The site on this CATRA-Associated Small Protein domain-containing protein, from Micromonosporaceae, posed a problem of mixed chemistry. Its helices carried many acidic side chains, interspersed with arginines and hydrophobic patches, and an antibody Fv had to accommodate them all.

Target sequence: MDLPGSWDYETVQDAVDVLQDLVLWEMSTQRWEHVAAILGRIDAALGARDADELRQAVAELEISGPVRILRIGGKTVTGVPQPVLDLRNTLVHKLTPERRNAPEDDRGRQQPR

Starting Fv: VH: QVQLVQSGAEVKKPGSSVKVSCKASGGSISIRPVSWVRQAPGQGLEWMGWILPIVGDTNYAQKFQGRVIITADESSNTAYMELNSLKSEDTAVYYCAKYEKTRGGPGPGGTTWFLAIWGQGTMVTVSS VL: DIVLTQTPLSLPVSLGDQASISCRSSQSLLDIVGINNLHWYLQKPGQSPKLLIYKNTDRASGVPDRFSGSGSGTDFTLKISRVEAEDLGVYFCSQNQDYFPETFGAGTKLELK

This is the structural model for those sequences.
Amino acid sequence: MDLPGSWDYETVQDAVDVLQDLVLWEMSTQRWEHVAAILGRIDAALGARDADELRQAVAELEISGPVRILRIGGKTVTGVPQPVLDLRNTLVHKLTPERRNAPEDDRGRQQPR
Amino acid sequence: QVQLVQSGAEVKKPGSSVKVSCKASGGSISIRPVSWVRQAPGQGLEWMGWILPIVGDTNYAQKFQGRVIITADESSNTAYMELNSLKSEDTAVYYCAKYEKTRGGPGPGGTTWFLAIWGQGTMVTVSS
Amino acid sequence: DIVLTQTPLSLPVSLGDQASISCRSSQSLLDIVGINNLHWYLQKPGQSPKLLIYKNTDRASGVPDRFSGSGSGTDFTLKISRVEAEDLGVYFCSQNQDYFPETFGAGTKLELK
């Protein structure tokens, strides 16, 4: 999937970073449902080539991680549920084509950047 | 490259309000949180709150709940902080600051957020 | 809220001295992957704060290697191996363990004797 412009590349890098981190998150079922909805928005934005929605959904995902202050003893927290992990893995694949398997810190496309 | 330029100094009376602007150039503020931090004369830094401009989400420090309003206008690339019901102890330099984060490593974890770019500060003096 | 306590509040030095600044946190800042979410900022006279060190040990771009951070959990130290005139100012530690609220230490003023 080809994305336009260098600012879309920065958003793609941000998405990959947060998708890598989320496998470590432990959250309630309700919060995982919220995360799953954001992942669905990312997937839809990629399919529609909607760069503005992609930026918005990724930015929202980045602030959705665990909140330690509100740990409630009666609520069960879990690691990433399998359906969320499956969607996360699909998104990582869509965002990291084979030619980008080496780590990259530059913005823009993965070509001689 | 990204710069934050704040509005000029203000002198206010107790009970009034102030609204400080923070305009970015050389890059967008849309996808990173922008915080407001103040520093009273001779004192340390006090976090007031933040906004994520692209969605408009805010979070305020409990001390300022009910008195502070943080907004952003993506079209002008500008964040704003309004502080109401001013008191003499609100005399301070007010900074806007934009977060950046590290790139992730090859495995999970490692992303860290920090206040990378700060405005020049706006002195607000509250005196009768 | 997580409270950060810095000591000393004032640190008089001669140029070329070694300097150490302590930051103690009311709660552990060590996360599940072993990263300390403690950062250091320097505010030079008449200037805005600037990032100096993030994740306790990583120097921001352009920060010379005479600056180092150490410690873990609740006890952290910023060390300057040879103080130069450009290092004078107020040093603040900060934490964002729960993302928000962010808190700062009271600051340590590094000044000439």
């Amino acid at each position: 999937m080809d994305l336009p412009g260098s600012w879309d590349y920065e958003t793609v890098q941000d998405a990959v970073d947060v998708l890598q981190d989320l496998v470590l998150w432990e959250m309630s079922t309700q919060r995982w449902e919220h995360v799953a909805a954001i992942l669905g928005r990312i997937d839809a934005a990629l399919g529609a080539r909607d760069a503005d929605e992609l930026r918005q959904a990724v930015a929202e995902l980045e602030i959705s991680g665990p909140v330690r202050i509100l740990r409630i003893g009666g609520k069960t927290v879990t690691g990433v549920p399998q359906p969320v992990l499956d969607l996360r893995n699909t998104l990582v694949h869509k965002l990291t084509p084979e030619r980008r398997n080496a780590p990259e810190d530059d913005r823009g496309r993965q070509q001689p950047r | 490259q990204v710069q934050l330029v704040q509005s000029g100094a203000e002198v206010k009376k107790p009970g009034s309000s102030v609204k400080v602007s923070c305009k970015a150039s050389g890059g967008s503020i849309s996808i990173r949180p922008v915080s407001w931090v103040r520093q009273a004369p001779g004192q340390g830094l006090e976090w007031m709150g933040w906004i994520l401009p692209i969605v408009g989400d805010t979070n305020y420090a409990q001390k300022f709940q009910g008195r502070v309003i943080i907004t952003a206008d993506e079209s002008s690339n500008t964040a704003y902080m309004e502080l109401n019901s001013l008191k003499s102890e609100d005399t301070a330099v007010y900074y806007c600051a934009k977060y950046e984060k590290t790139r992730g490593g090859p495995g999970p974890g490692g992303t860290t957020w920090f206040l990378a770019i700060w405005g020049q500060g706006t002195m607000v003096t509250v005196s009768s | 809220d997580i409270v950060l306590t810095q000591t000393p509040l004032s640190l008089p030095v001669s140029l070329g001295d070694q300097a150490s600044i302590s930051c103690r946190s009311s709660q552990s800042l060590l996360d599940i992957v072993g990263i300390n979410n403690l950062h250091w900022y320097l505010q030079k006279p008449g200037q805005s704060p600037k990032l100096l060190i993030y994740k306790n040990t990583d120097r921001a771009s352009g920060v010379p290697d005479r600056f180092s951070g150490s410690g873990s959990g609740t006890d952290f130290t910023l060390k300057i191996s040879r103080v130069e005139a450009e290092d004078l100012g107020v040093y603040f530690c900060s934490q964002n363990q729960d993302y928000f609220p962010e808190t700062f230490g009271a600051g340590t003023k590094l000044e000439l004797k």

All structures and binding outcomes here were model predictions, and none was measured. Numbering runs sequentially along each chain. Antibody residues are marked HC (heavy chain) or LC (light chain), and unmarked residues belong to the target. Each design was compared with the parent sequence, the best one up to that point.

The first design combined HC K101H with LC F100Y. HC Lys101 had formed salt bridges with Asp14, Asp17 and Glu62, while LC Phe100 had no stable contact. The pair was predicted to impair binding severely, and no reliable complex emerged. A short, mostly neutral histidine probably served this acidic cluster poorly, though the LC replacement may have contributed.

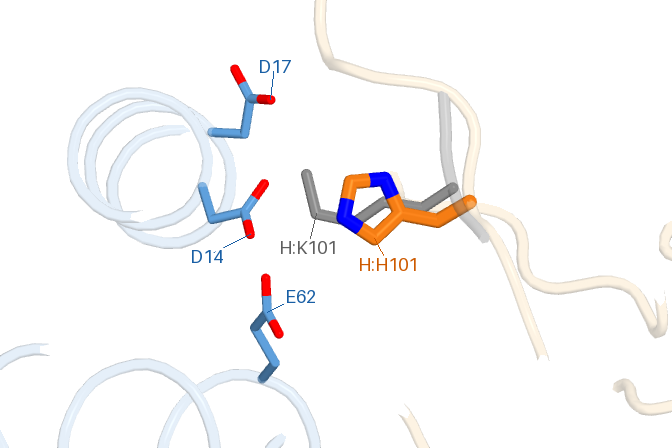
HC K101H beside Asp14, Asp17 and Glu62, with the old side chain gray, the new one orange and target residues blue. Throughout, dashed lines are the polar contacts of just the one model drawn; the description keeps to bonds found in a majority of the models.

LC Q97T, D98E and Y99D came next. LC Gln97 had grazed Arg68, LC Asp98 had paired with it, and LC Tyr99 had hydrogen-bonded to the Glu62 backbone. Together the replacements were predicted to be tolerated, without gain. LC Thr97 and LC Glu98 met Ile69, and the new acids paired with Arg71 and Arg31, perhaps offsetting the lost contacts. The parent sequence stayed.

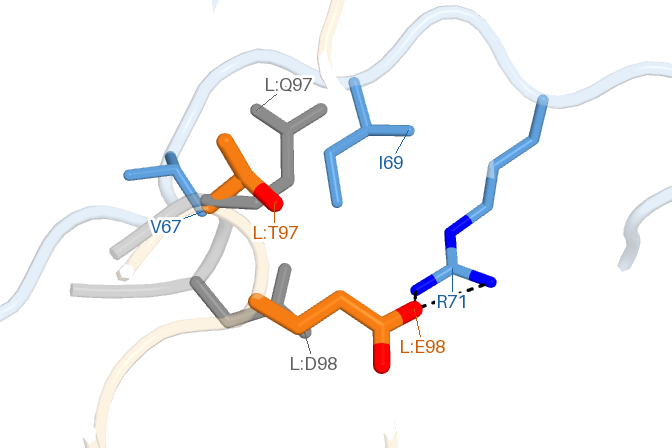
LC D98E and Q97T near Val67, Ile69 and Arg71, with the old binder laid onto the new pose.

HC L52P and R103L altered a leucine resting against Ala59 and Ile63 and an arginine bridging Asp14 and Asp17. This design was predicted to be highly damaging, and the model could not place it with confidence. Lost charge pairing or a proline-distorted loop could have been responsible.

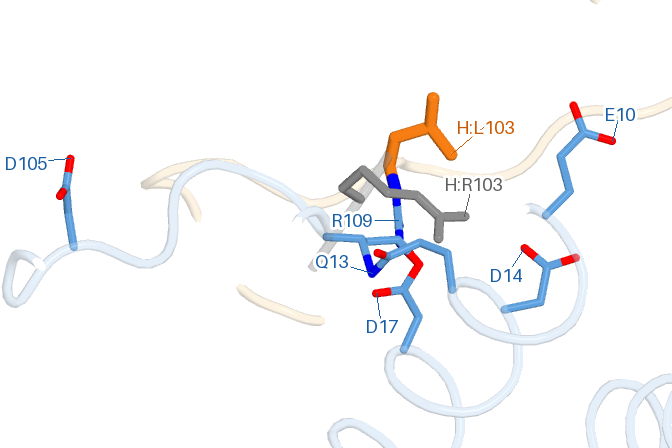
HC R103L with the target's Glu10, Gln13, Asp14, Asp17, Asp105 and Arg109.

LC N37Y changed an asparagine that had no lasting hold on the target. It was predicted to improve binding and entered the parent sequence. The tyrosine made no persistent contact either, so the contacts left the gain unexplained.

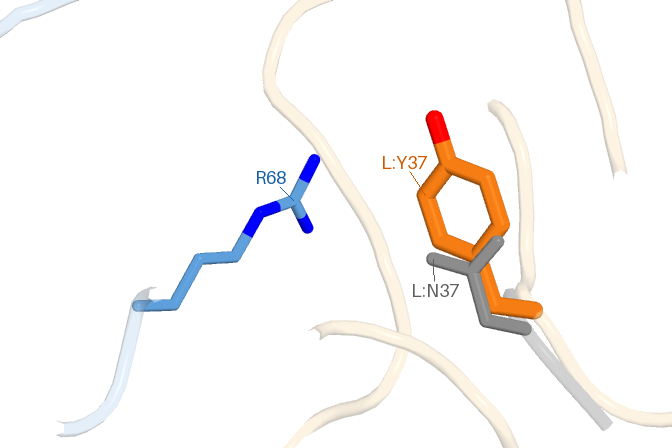
LC N37Y near Arg68.

In HC T111P, the original threonine had hydrogen-bonded to Asp21. The prediction was for impaired binding. Proline lay against Glu62 instead, while the salt bridges from HC Arg32 to Glu62 and HC Lys101 to Asp17 disappeared, suggesting that the loop had shifted.

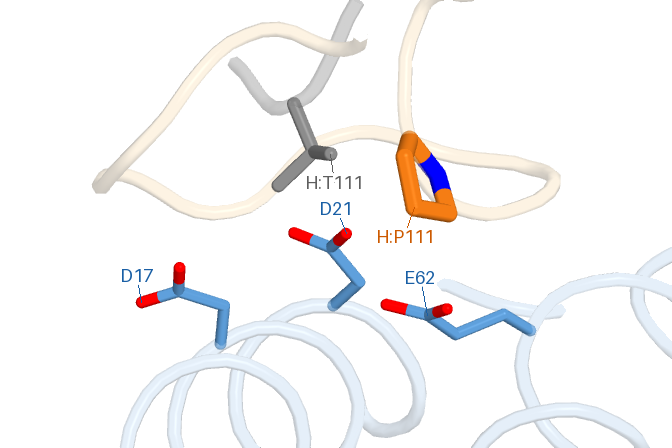
HC T111P with Asp17, Asp21 and Glu62.

Another design joined HC R32N, HC G104Y and LC Q97A. HC Arg32 had paired with Glu10, Asp14 and Glu62, the HC Gly104 backbone had bonded to Asp17, and LC Gln97 had leaned on Arg68. The combination was predicted to be damaging. Neither new HC residue engaged the target, and the alanine only brushed it. Lost charge pairing was one plausible cause among several.

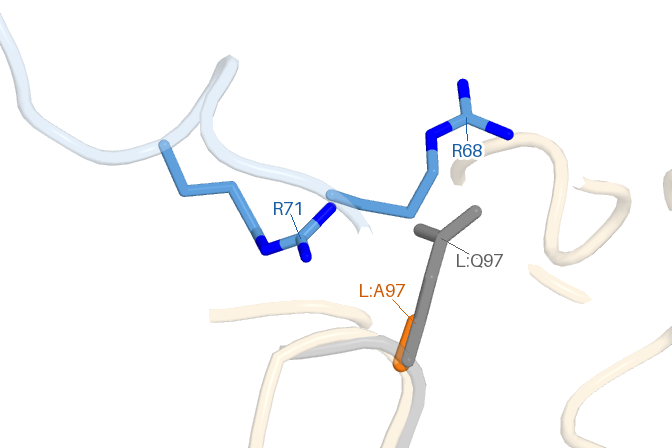
LC Q97A near Arg68 and Arg71, with the old binder superimposed on the new pose.

HC D57I and G107R changed residues that had only skimmed Ile63 and Gln20, respectively. Predicted to be advantageous, both were carried forward. The isoleucine settled against Glu60 and Ile63, and the arginine's backbone bonded to Gln20. Trading an acid near Glu60 for a hydrophobic group made chemical sense, although neither replacement was tested alone.

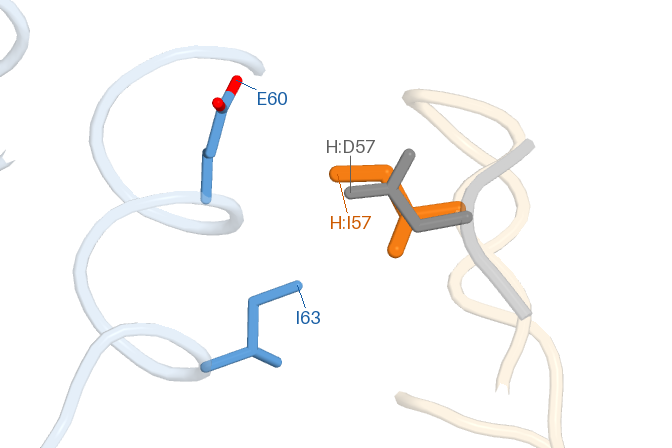
HC D57I beside Glu60 and Ile63.

Before LC S28N, D31Y and N96M, the serine had lightly touched Ile69, the aspartate had grazed Arg68, and the asparagine had lacked a regular partner. Predicted binding was essentially unchanged, so the parent sequence remained. LC Tyr31 reached Leu24 and Arg68 and bonded to the Leu24 backbone, but the added contact brought no net benefit.

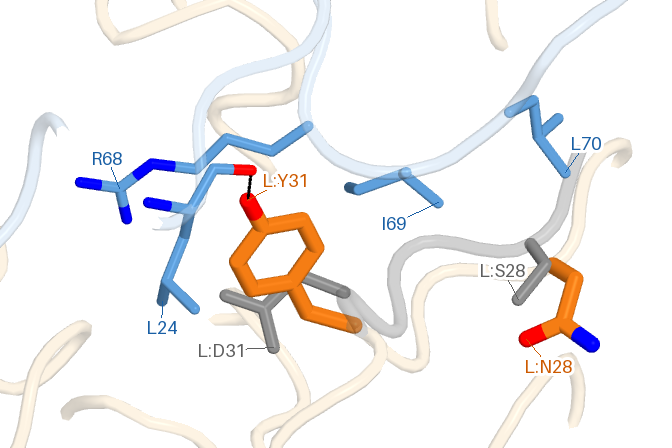
LC D31Y and S28N with Leu24, Arg68, Ile69 and Leu70.

LC L30V and N96S involved a leucine in faint contact with Ile69 and that same unengaged asparagine. They were predicted to be tolerated but were not adopted. Neither new residue held the target, consistent with peripheral roles.

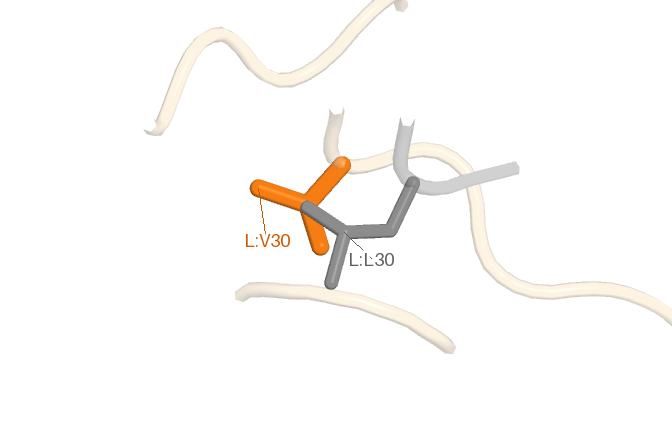
LC L30V, with no target residue close enough to draw.

HC R103F stood alone, replacing the arginine that lay against Gln13 and paired with Asp14 and Asp17. It was predicted to impair binding. Phenylalanine scarcely reached Asp17, and neighbouring loop contacts with Gln20 vanished. As with the earlier leucine, a hydrophobic group apparently could not substitute for positive charge.

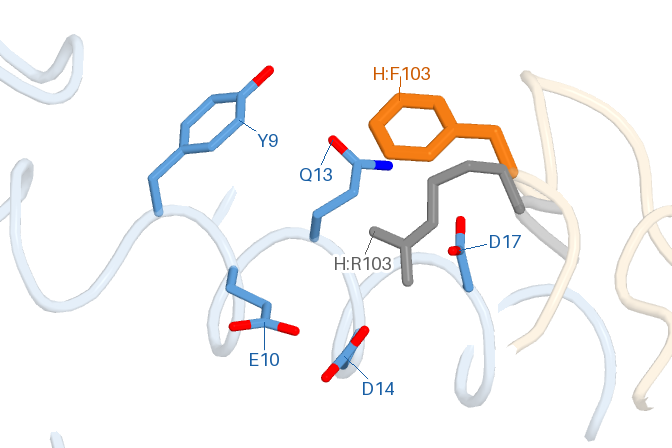
HC R103F with Tyr9, Glu10, Gln13, Asp14 and Asp17.

HC L52H and T102I changed the leucine on Ala59 and Ile63 and a threonine glancing off Asp17. The model predicted a damaging effect. Histidine kept only marginal contact, the new isoleucine found no partner, and HC Ile57 lost Ile63. That nonpolar patch probably suited leucine better, though the replacements were not separated.

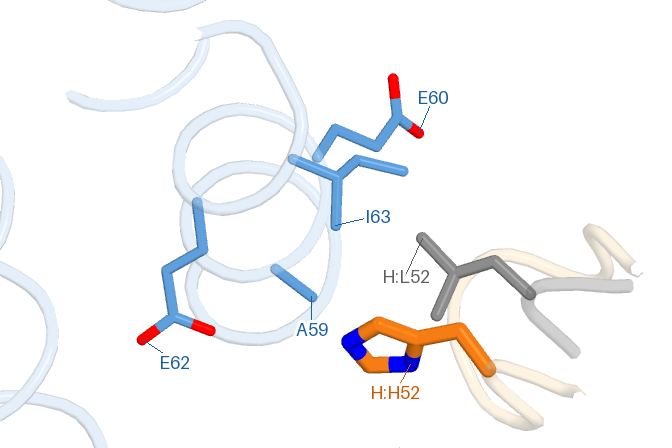
HC L52H with Ala59, Glu60, Glu62 and Ile63.

HC R32G and LC D98G removed the arginine serving Glu10, Asp14 and Glu62 and an aspartate that by then rested on Val67. Binding was predicted to be impaired. The HC glycine had no stable contact, and the LC glycine hardly met Val67. This echoed the earlier loss of HC Arg32, again without isolating it.

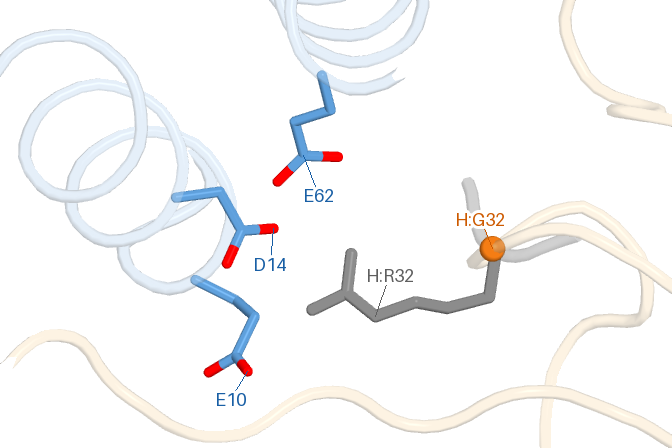
HC R32G with Glu10, Asp14 and Glu62.

HC T111N revisited the threonine, then bonded to Asp21 and, through its backbone, to Arg68. The replacement was predicted to be damaging. Asparagine retained the Asp21 bond and added one to the Asp17 backbone, but HC Gly104 and HC Gly105 lost their backbone bonds to the target. Considering proline as well, threonine seemed to matter for positioning the whole loop.

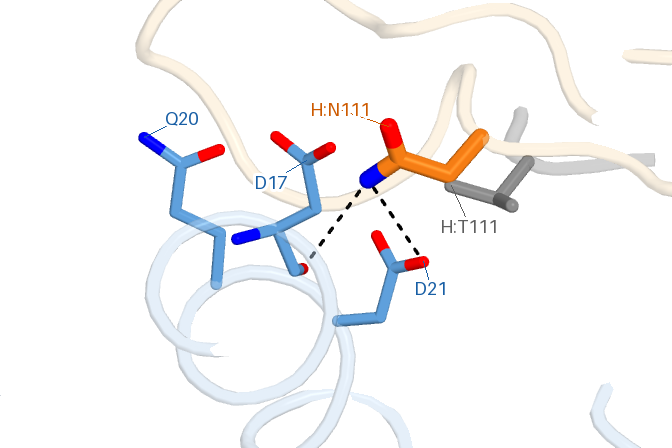
HC T111N with Asp17, Gln20 and Asp21.

HC I31T, HC V55S and LC Q97D followed. The isoleucine had touched Glu10 and Arg55, the valine Gln56, and the glutamine Ile69. The set was predicted to improve binding and was kept. HC Thr31 retained Arg55, HC Ser55 met Gln56 and Glu60, and LC Asp97 added a bond to the Arg68 backbone. Small polar groups may have suited these polar surroundings, but the credit could not be divided.

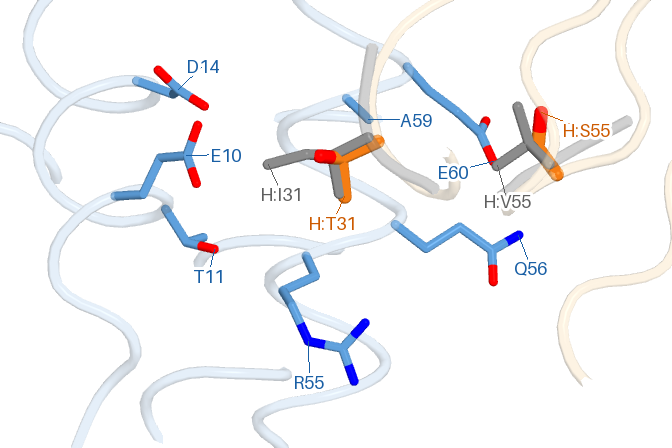
HC I31T and V55S with Glu10, Thr11, Asp14, Arg55, Gln56, Ala59 and Glu60.

That design was the best overall, with a confidently modelled interface and far better predicted binding than the start. It carried HC I31T, V55S, D57I and G107R, plus LC N37Y and Q97D, and LC Tyr37 now lay against Arg68.

Final Fv: VH: QVQLVQSGAEVKKPGSSVKVSCKASGGSISTRPVSWVRQAPGQGLEWMGWILPISGITNYAQKFQGRVIITADESSNTAYMELNSLKSEDTAVYYCAKYEKTRGGPRPGGTTWFLAIWGQGTMVTVSS VL: DIVLTQTPLSLPVSLGDQASISCRSSQSLLDIVGINYLHWYLQKPGQSPKLLIYKNTDRASGVPDRFSGSGSGTDFTLKISRVEAEDLGVYFCSQNDDYFPETFGAGTKLELK

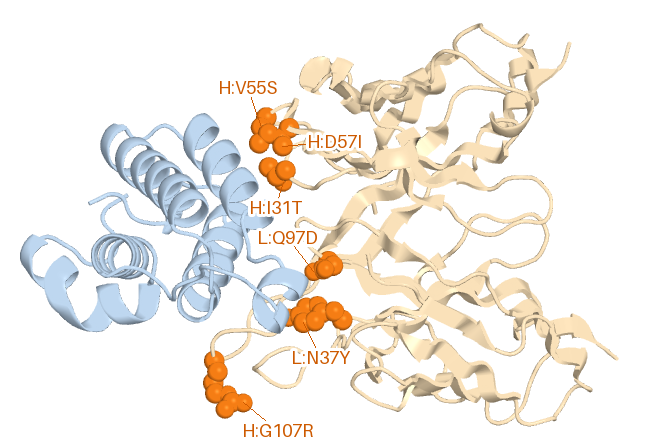
The final complex, target pale blue and binder pale orange, with side chains that differ from the start as orange spheres.

The predictions favored long, positive side chains at HC 32, 101 and 103, facing Glu10, Asp14, Asp17 and Glu62, with the cleanest evidence at HC 103. They favored aliphatic residues at HC 52 and 57 against Ile63, and threonine at HC 111, where the loop ran along Asp17, Gln20 and Asp21. The preferred design also had small polar residues at HC 31 and 55, with tyrosine at LC 37 and aspartate at LC 97 near Arg68, while other LC positions were fairly permissive. The predictions argued against removing those positive charges, putting proline or histidine at HC 52, or gaining a local contact at the expense of the surrounding loop's hydrogen bonds.